# A nanobody against a Streptomyces recombinase

The target is a resolvase/invertase-type recombinase catalytic domain-containing protein from Streptomyces.

Target sequence: MILEPLTEQRHVTGPLVFGYLRLVRVSRARQLALTMAISDYCRRHELTLAGVYMERCSSTPYAFVGMLDALTATRSYGVVLPTPSHLGPKAIAAERRSQLTETGAHLLLIRGEQTAPPGEGAPSLAAGGTER

Starting nanobody, numbered sequentially along the chain: QLQLVESGGGLVQPGGSLRLSCEASGFTFSLYAMYWYRQAPGKQRELVAFILSTGFKRYADSVKGRFTISRDNAKNTVYLQMNSLRPEDTAIYYCVTFDELDTNDPEYWGKGTPVTVSS

Co-folded model of the target and the binder:
């Protein structure tokens, strides 16, 4: 018995990700540029962008904590950041990288060093992302 | 070092047109968002238009339909085509850039090019 491969199967959505932006003292024009960059990255890599967490005040880091909870609760594939600088100052960034690693989600960087293995970036699915 | 040089300003009558240029050097131009700001005498600086590295564009409501931003990555140049100019468009126009992705990077401003719309 020879099984035919289902090479024509289509996936409507790609792997689920969140975005994370550190927007402390950032203009609206710059925020729009960053949001569009995340959206474009997800579209090009066929990722489903579930939402973007935005840290607007350095004294209340609730957006990062909320994102960690969402990654765990949804078993999301990863989180997209424009650059590592969005994790904050170096000392805090190291802790936040460790916390992300503990969730099992991939850290995806538009520019900079990624934590995902080479060749195992976002899975390539037939359907592209649904947003802009 | 990073440099932005504006040109193309001048004196023009109401209803006229000008094309501003901003030539960039010292960075990978194709990866950066480019912005036009203006500052009229006695007023705060305001955003006029911007164009992302992807070509996505936005305009201030006051210039929408009259101004067009564009970029030529081969020439490291961003343009502002200004049509149907009005006296209220009189200002110093500044070319501005910053790292589109890294919010820790400071903004860099050109010296500006003056535009006067007067009969």
């Amino acid at each position: 018995m020879i099984l035919e491969p289902l090479t024509e199967q289509r996936h409507v959505t790609g792997p689920l990700v969140f975005g994370y932006l550190r927007l402390v003292r950032v203009s609206r024009a710059r925020q729009l540029a960053l949001t569009m960059a995340i959206s474009d990255y997800c579209r090009r890599h066929e990722l489903t962008l579930a939402g973007v967490y935005m840290e607007r005040c350095s004294s209340t880091p609730y957006a990062f904590v909320g994102m960690l909870d969402a990654l765990t609760a949804t078993r999301s594939y990863g989180v997209v950041l424009p650059t590592p600088s969005h994790l904050g100052p170096k000392a805090i960034a190291a802790e936040r990288r460790s916390q992300l690693t503990e969730t099992g989600a991939h850290l995806l960087l538009i520019r900079g060093e990624q934590t995902a293995p080479p060749g195992e970036g976002a899975p390539s699915l037939a359907a592209g992302g649904t947003e802009r | 070092q990073l440099q932005l040089v504006e040109s193309g300003g001048g004196l023009v009558q109401p209803g006229g047109s000008l094309r501003l240029s901003c030539e960039a050097s010292g960075f990978t131009f194709s990866l950066y968002a480019m912005y036009w700001y203006r500052q009229a005498p006695g007023k705060q600086r305001e955003l006029v238009a911007f164009i992302l590295s992807t070509g996505f564009k936005r305009y201030a409501d006051s210039v929408k339909g009259r101004f067009t931003i564009s970029r030529d990555n081969a020439k490291n140049t961003v343009y502002l085509q200004m049509n149907s100019l009005r006296p209220e468009d009189t200002a110093i126009y500044y070319c501005v850039t910053f790292d589109e992705l890294d919010t820790n990077d400071p903004e860099y401003w050109g010296k500006g090019t003056p535009v006067t719309v007067s009969s």

All structures and effects of mutations described here are computational predictions, not measurements.

## CDR3 and the target's arginines

The first round makes Phe98Tyr in the starting nanobody, whose Phe98 rests against target Arg30. The variant is predicted to bind about as tightly as the template, meaning the best design so far, which stays unchanged. Tyr98 meets the same arginine, suggesting that the hydroxyl adds little.

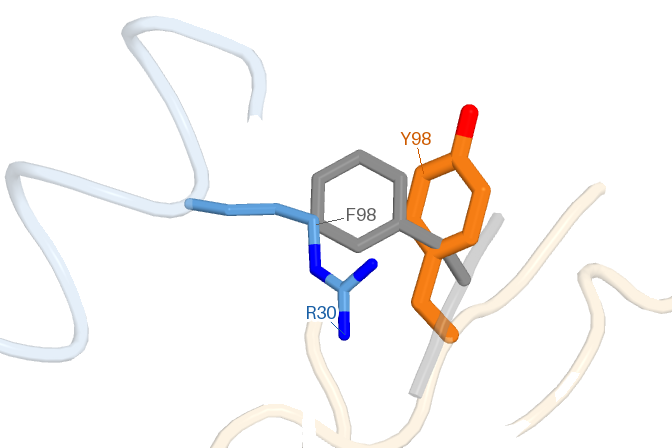
Phe98Tyr beside target Arg30, with the old side chain gray, the new one orange and the target's residues blue. Each close-up shows one of several predicted models, with close polar atoms joined by dashes; the text follows the consensus of the predictions, so the two can differ.

Asp99Glu lengthens a side chain that forms a salt bridge with target Arg111. It is expected to impair binding and is dropped. The variant has no reliable pose, but since the charge is conserved, the bridge may depend on aspartate's shorter reach.

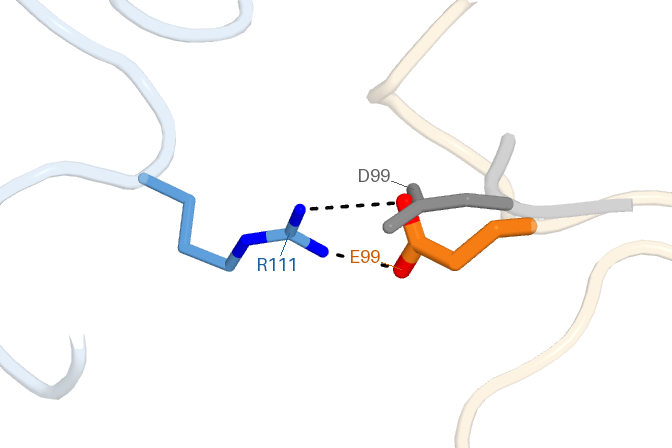
Asp99Glu beside target Arg111.

Glu100Tyr replaces a residue that only grazes target Ala33 and Leu34. According to the structural model, it decreases binding, so Glu100 stays. The complex cannot be placed with confidence; a bulky ring may fit poorly against this helix.

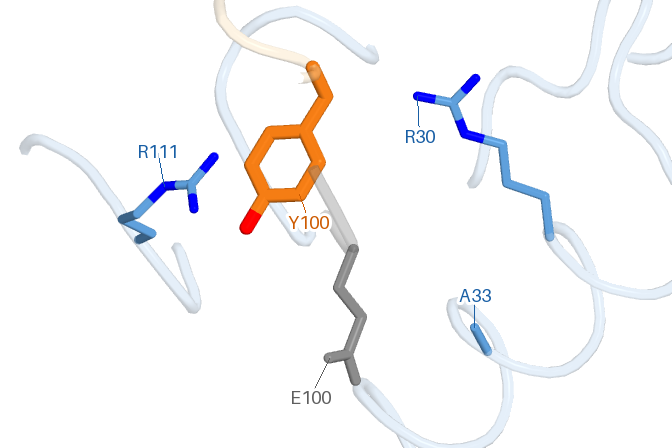
Glu100Tyr laid onto the template's pose, near target Arg30, Ala33 and Arg111.

## CDR2 and CDR3 along the target helix

Phe56Ser+Thr103Ala alters two loops: Phe56 in CDR2 lies against target Met36, and Thr103 in CDR3 against target Val26. When the pair is introduced, predicted binding improves, and the variant becomes the template.

Ser56 and its neighbor Thr54 now hydrogen-bond to target Asp40, while Ala103 makes a backbone hydrogen bond to target Arg30. The binder's Phe50 trades target Ala29 for Ala33 and Met36. Small hydroxyl groups plausibly suit the acidic part of the helix, though neither mutation can be credited separately.

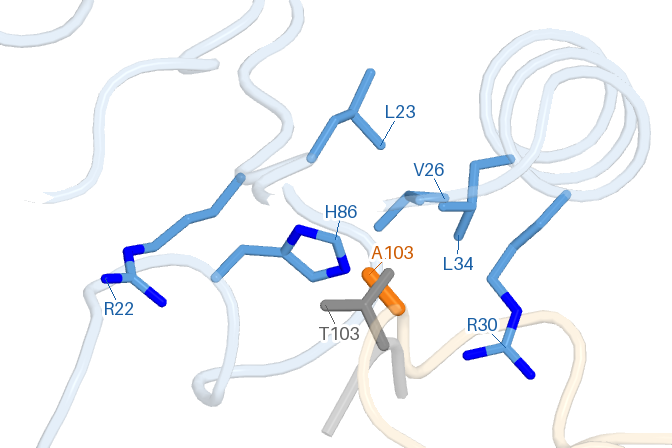
Thr103Ala near target Val26, Arg30 and His86.

Ser56Asp+Leu101Ile changes the serine bonded to target Asp40 and a leucine that nestles against target Pro82, Ile110 and Arg111, with a backbone hydrogen bond to His86. This variant is predicted to bind far less tightly than the template and is set aside. No dependable pose emerges. Repulsion between Asp56 and target Asp40 could be responsible, as could isoleucine's branching close to the backbone.

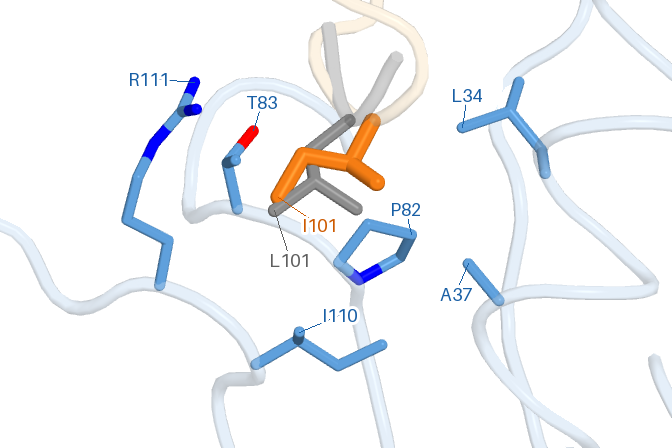
Leu101Ile among target Pro82, Thr83, Ile110 and Arg111.

Arg58Tyr exchanges a CDR2 arginine that leans on target Met36. It is predicted to improve binding and is carried forward. Tyr58 contacts target Leu32 instead, and its ring likely covers this nonpolar part of the helix better than a flexible, charged chain does.

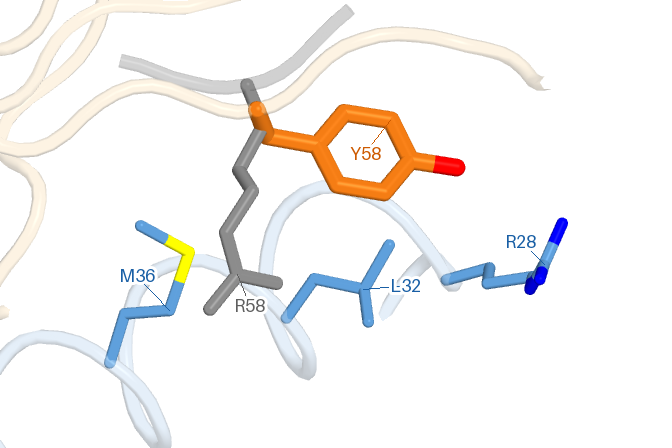
Arg58Tyr near target Arg28, Leu32 and Met36.

## The middle of CDR3

Glu100Phe returns to the glutamate at the edge of target Ala33 and Leu34. In the structural model, it greatly decreases binding, and the template is kept.

Phe100 does pack against target Ala33, Leu34 and Ala37, and CDR3 gains hydrogen bonds to target Thr83 and Ser85. However, Ala103 loses its backbone bond to target Arg30, and Thr54 its packing against target Asp40. These contacts do not readily explain so large a drop, although the tyrosine result also suggests that a ring is unwelcome here.

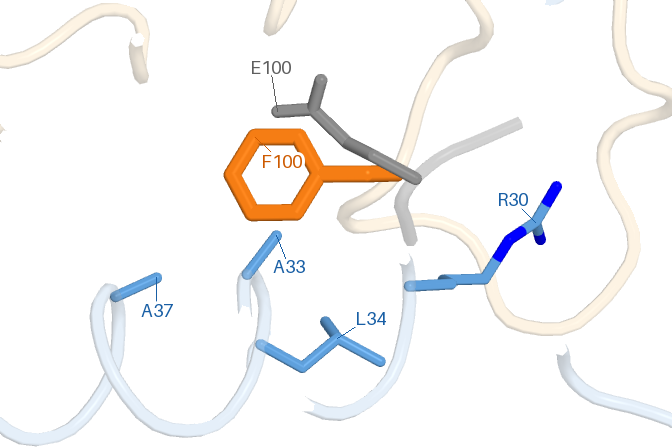
Glu100Phe near target Arg30, Ala33, Leu34 and Ala37.

Glu100Arg+Ala103Lys replaces the same glutamate together with Ala103, which touches target Val26 and makes a backbone bond to Arg30. With both in the template, predicted binding is greatly weakened, and neither is retained. The pose is uncertain, but added positive charge plausibly conflicts with target Arg22, Arg30 and Arg111.

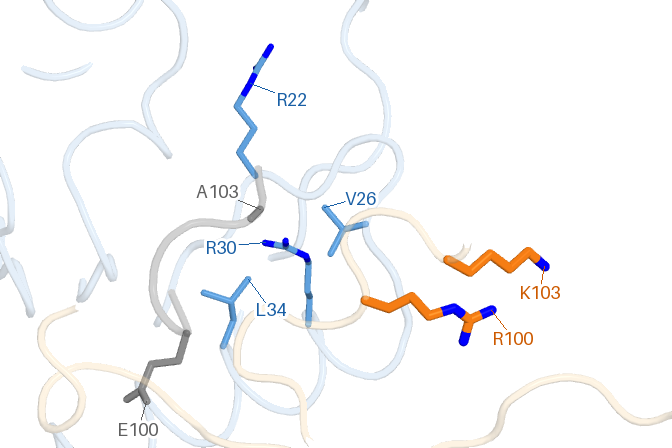
Glu100Arg+Ala103Lys laid onto the template's pose, near target Arg22, Val26, Arg30 and Leu34.

## CDR1 and CDR2

Leu31Gly removes a CDR1 side chain that merely brushes target Arg111. The variant is expected to bind about as tightly as the template, which keeps its leucine. Gly31 makes the same marginal contact, so this side chain appears to contribute little.

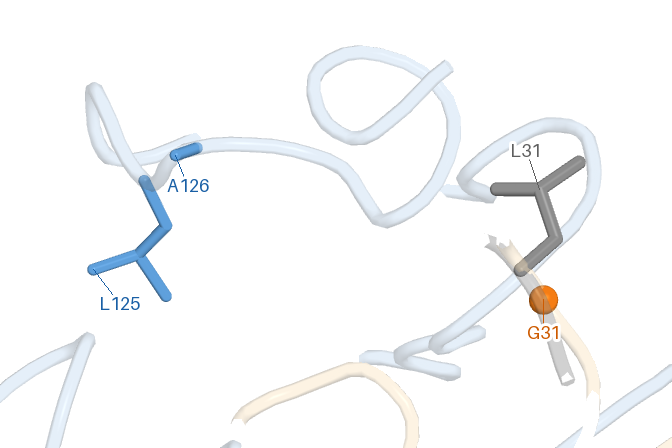
Leu31Gly with target Leu125 and Ala126.

Tyr58Thr shortens the residue lying against target Leu32. It is predicted to impair binding, and Tyr58 remains. Threonine loses that contact and scarcely reaches target Met36, which supports the idea that this position needs a broad packing surface.

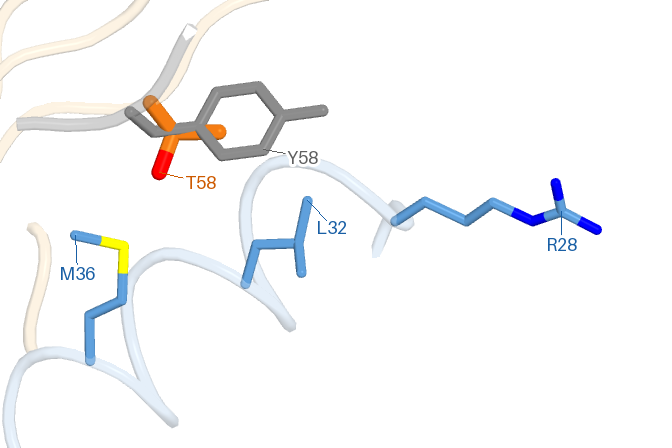
Tyr58Thr near target Arg28, Leu32 and Met36.

## CDR3 near target Arg22 and Arg30

Ala103Asp puts an acid in place of the alanine that contacts target Val26 and Arg30. According to the model, it leaves binding about the same, and it is not adopted. The pose shifts, with Asp103 still against target Val26 but lacking the backbone bond to Arg30.

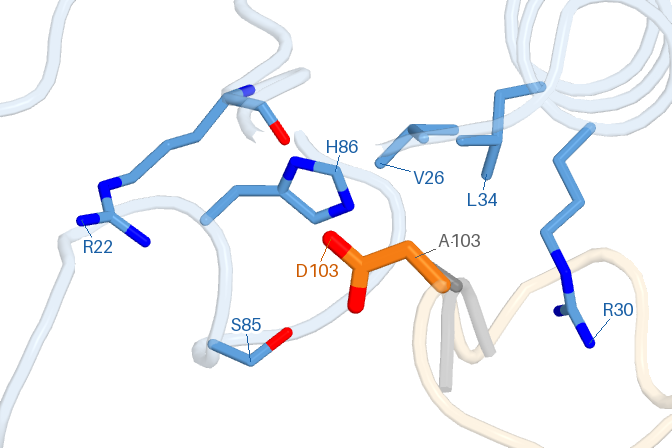
Ala103Asp, with the old binder laid onto the new pose, near target Arg22, Val26 and Arg30.

Asn104Asp charges a residue in faint contact with target Val24 and Arg30. When it is introduced, predicted binding is essentially unchanged, so the template stands. Asp104 forms a salt bridge with target Arg22. The binder's Tyr35 and Glu100 gain packing against target Ala29 and Ala33, respectively, and a backbone bond to target Arg30 passes from Ala103 to Asp99. The bridge may only repay the cost of stripping water from the charges.

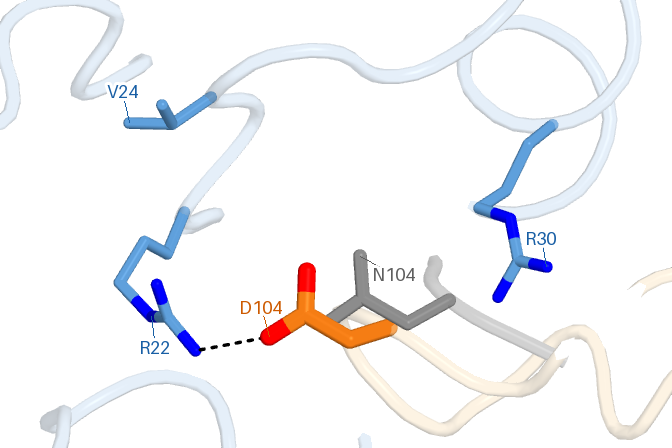
Asn104Asp near target Arg22, Val24 and Arg30.

Phe98Asn swaps the ring resting on target Arg30 for a small amide. Taken alone, this variant is predicted to bind more tightly than the template, which it replaces. Asn98 keeps the packing and adds a hydrogen bond to target Arg30, while Asp99 gains a backbone bond to it. The binder's Tyr35 and Leu52 also reach target Ala29 and Ala37, respectively. A smaller, polar residue may let the loop settle around the arginine.

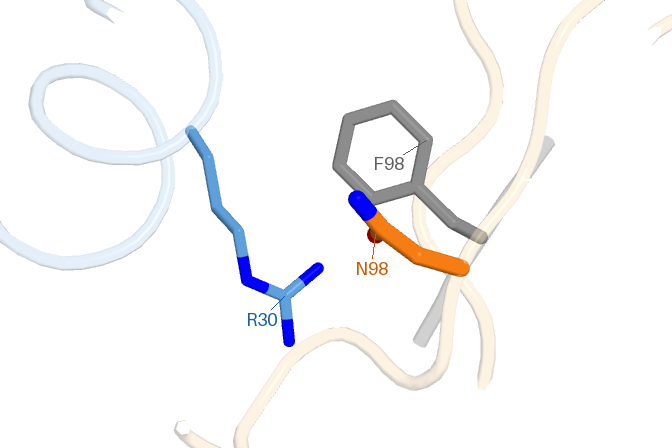
Phe98Asn beside target Arg30.

## The helix from target Ala29 to Asp40

Tyr35Asp+Thr54Ile changes a tyrosine that covers target Ala29 and Ala33 and a threonine that packs against and hydrogen-bonds to target Asp40. The pair is expected to impair binding severely and is discarded. No trustworthy pose is available. Placing a charge against the alanines and removing the threonine hydroxyl could each be costly, and this round cannot separate them.

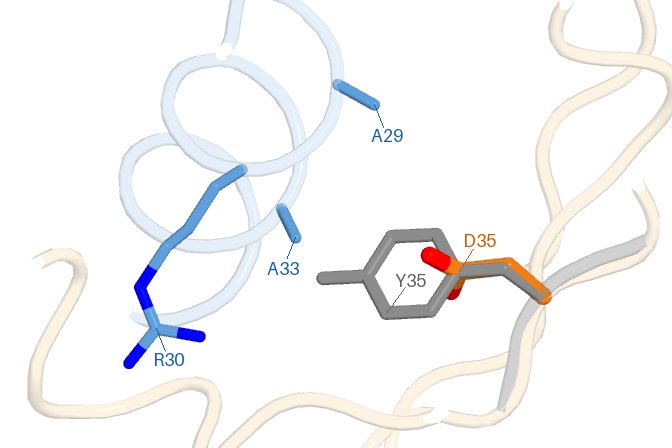
Tyr35Asp laid onto the template's pose, near target Ala29, Arg30 and Ala33.

## CDR3 between the helix and target His86

Asn98Asp+Ala103His alters the asparagine bonded to target Arg30 and an alanine that now sits against target Ser85 and His86, with a backbone bond to the serine. The model finds binding about the same, and the template is retained. Asp98 forms a salt bridge with target Arg30. His103 touches target Val26, Ser85 and His86, hydrogen-bonding to His86 and the backbone of Arg22. These contacts bring no evident net benefit, though opposing effects could cancel.

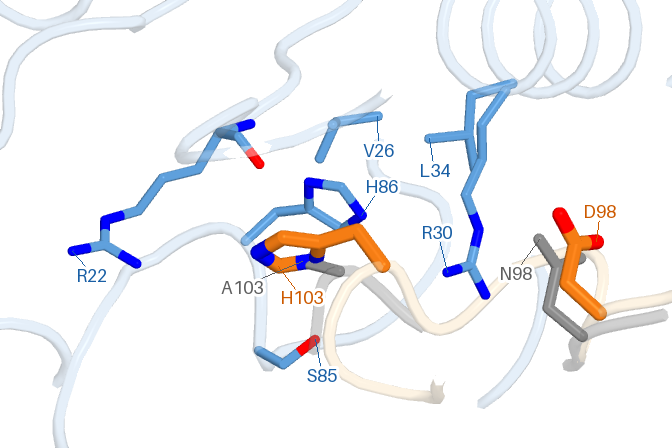
Asn98Asp+Ala103His near target Arg22, Val26, Arg30, Ser85 and His86.

Asn104Glu replaces an asparagine that now only skims target Ser85. When it enters the template, predicted binding hardly changes, and Asn104 is kept. Like aspartate, glutamate pairs with target Arg22, again suggesting that this salt bridge is worth little.

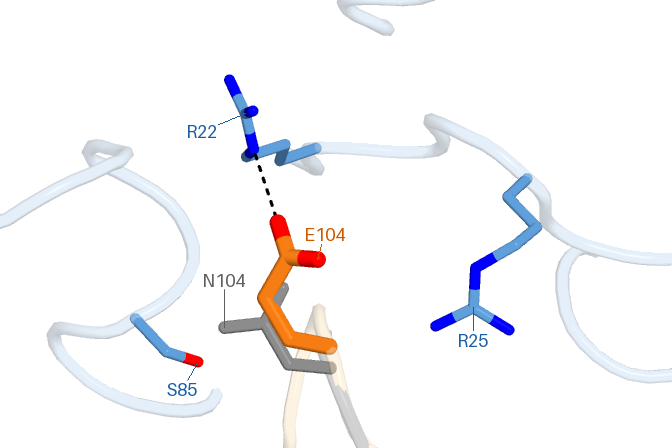
Asn104Glu near target Arg22, Arg25 and Ser85.

Glu100Leu substitutes the glutamate lying just within reach of target Leu34 and Ala37. The variant is predicted to bind more tightly than the template and takes its place. Leu100 packs against target Ala33 and Leu34 and makes a backbone bond to Arg30, while its neighbor Leu101 gains one to target Thr83. Leucine seems to supply nonpolar surface in a shape that fits better than a rigid aromatic ring.

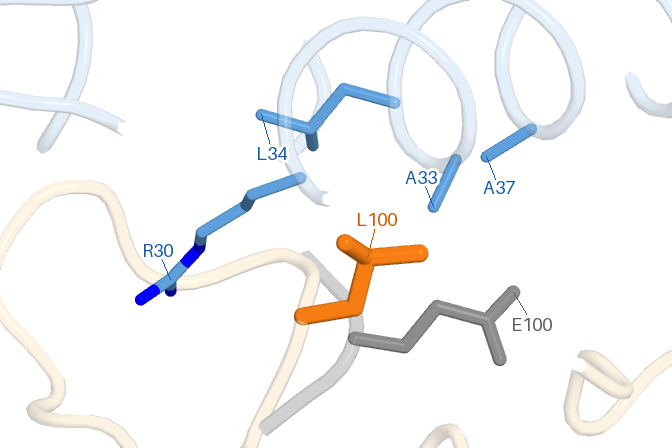
Glu100Leu near target Arg30, Ala33, Leu34 and Ala37.

## The whole interface

The best design carries Phe56Ser+Arg58Tyr+Phe98Asn+Glu100Leu+Thr103Ala. It is predicted to bind far better than the starting nanobody, with a confidently modelled interface.

Final sequence: QLQLVESGGGLVQPGGSLRLSCEASGFTFSLYAMYWYRQAPGKQRELVAFILSTGSKYYADSVKGRFTISRDNAKNTVYLQMNSLRPEDTAIYYCVTNDLLDANDPEYWGKGTPVTVSS

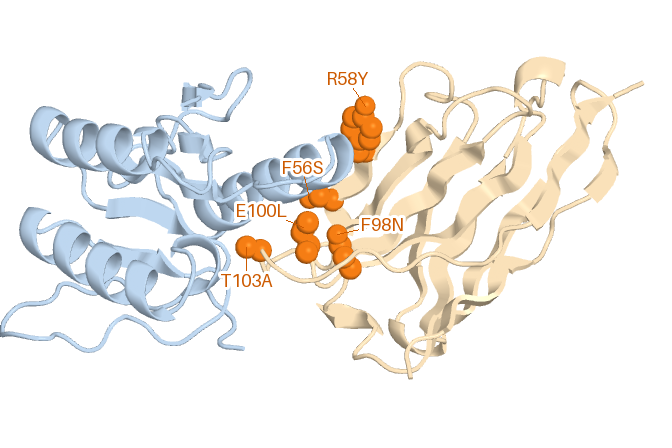
The final complex, with the target pale blue, the binder pale orange and side chains that differ from the start as orange spheres.

The predictions favor nonpolar cover for the target helix from Ala29 to Ala37, supplied by the binder's Tyr35, Leu47, Phe50, Leu52, Tyr58 and Leu100. Beside this patch, small hydroxyl side chains at binder positions 54 and 56 suit target Asp40.

In CDR3, they favor a small polar residue at 98 next to target Arg30, which also takes backbone hydrogen bonds from binder residues 99, 100, 102 and 105. Asp99 pairs with target Arg111, and Leu101 fits against target Pro82, Ile110 and Arg111. Binder positions 31, 103 and 104 tolerate some variation.

The changes predicted to be worth avoiding are aromatic rings at 100, glutamate at 99 and threonine at 58. Evidence from paired mutations alone also argues against acids at 35 and 56, isoleucine at 54 and 101, and positive charges at 100 and 103.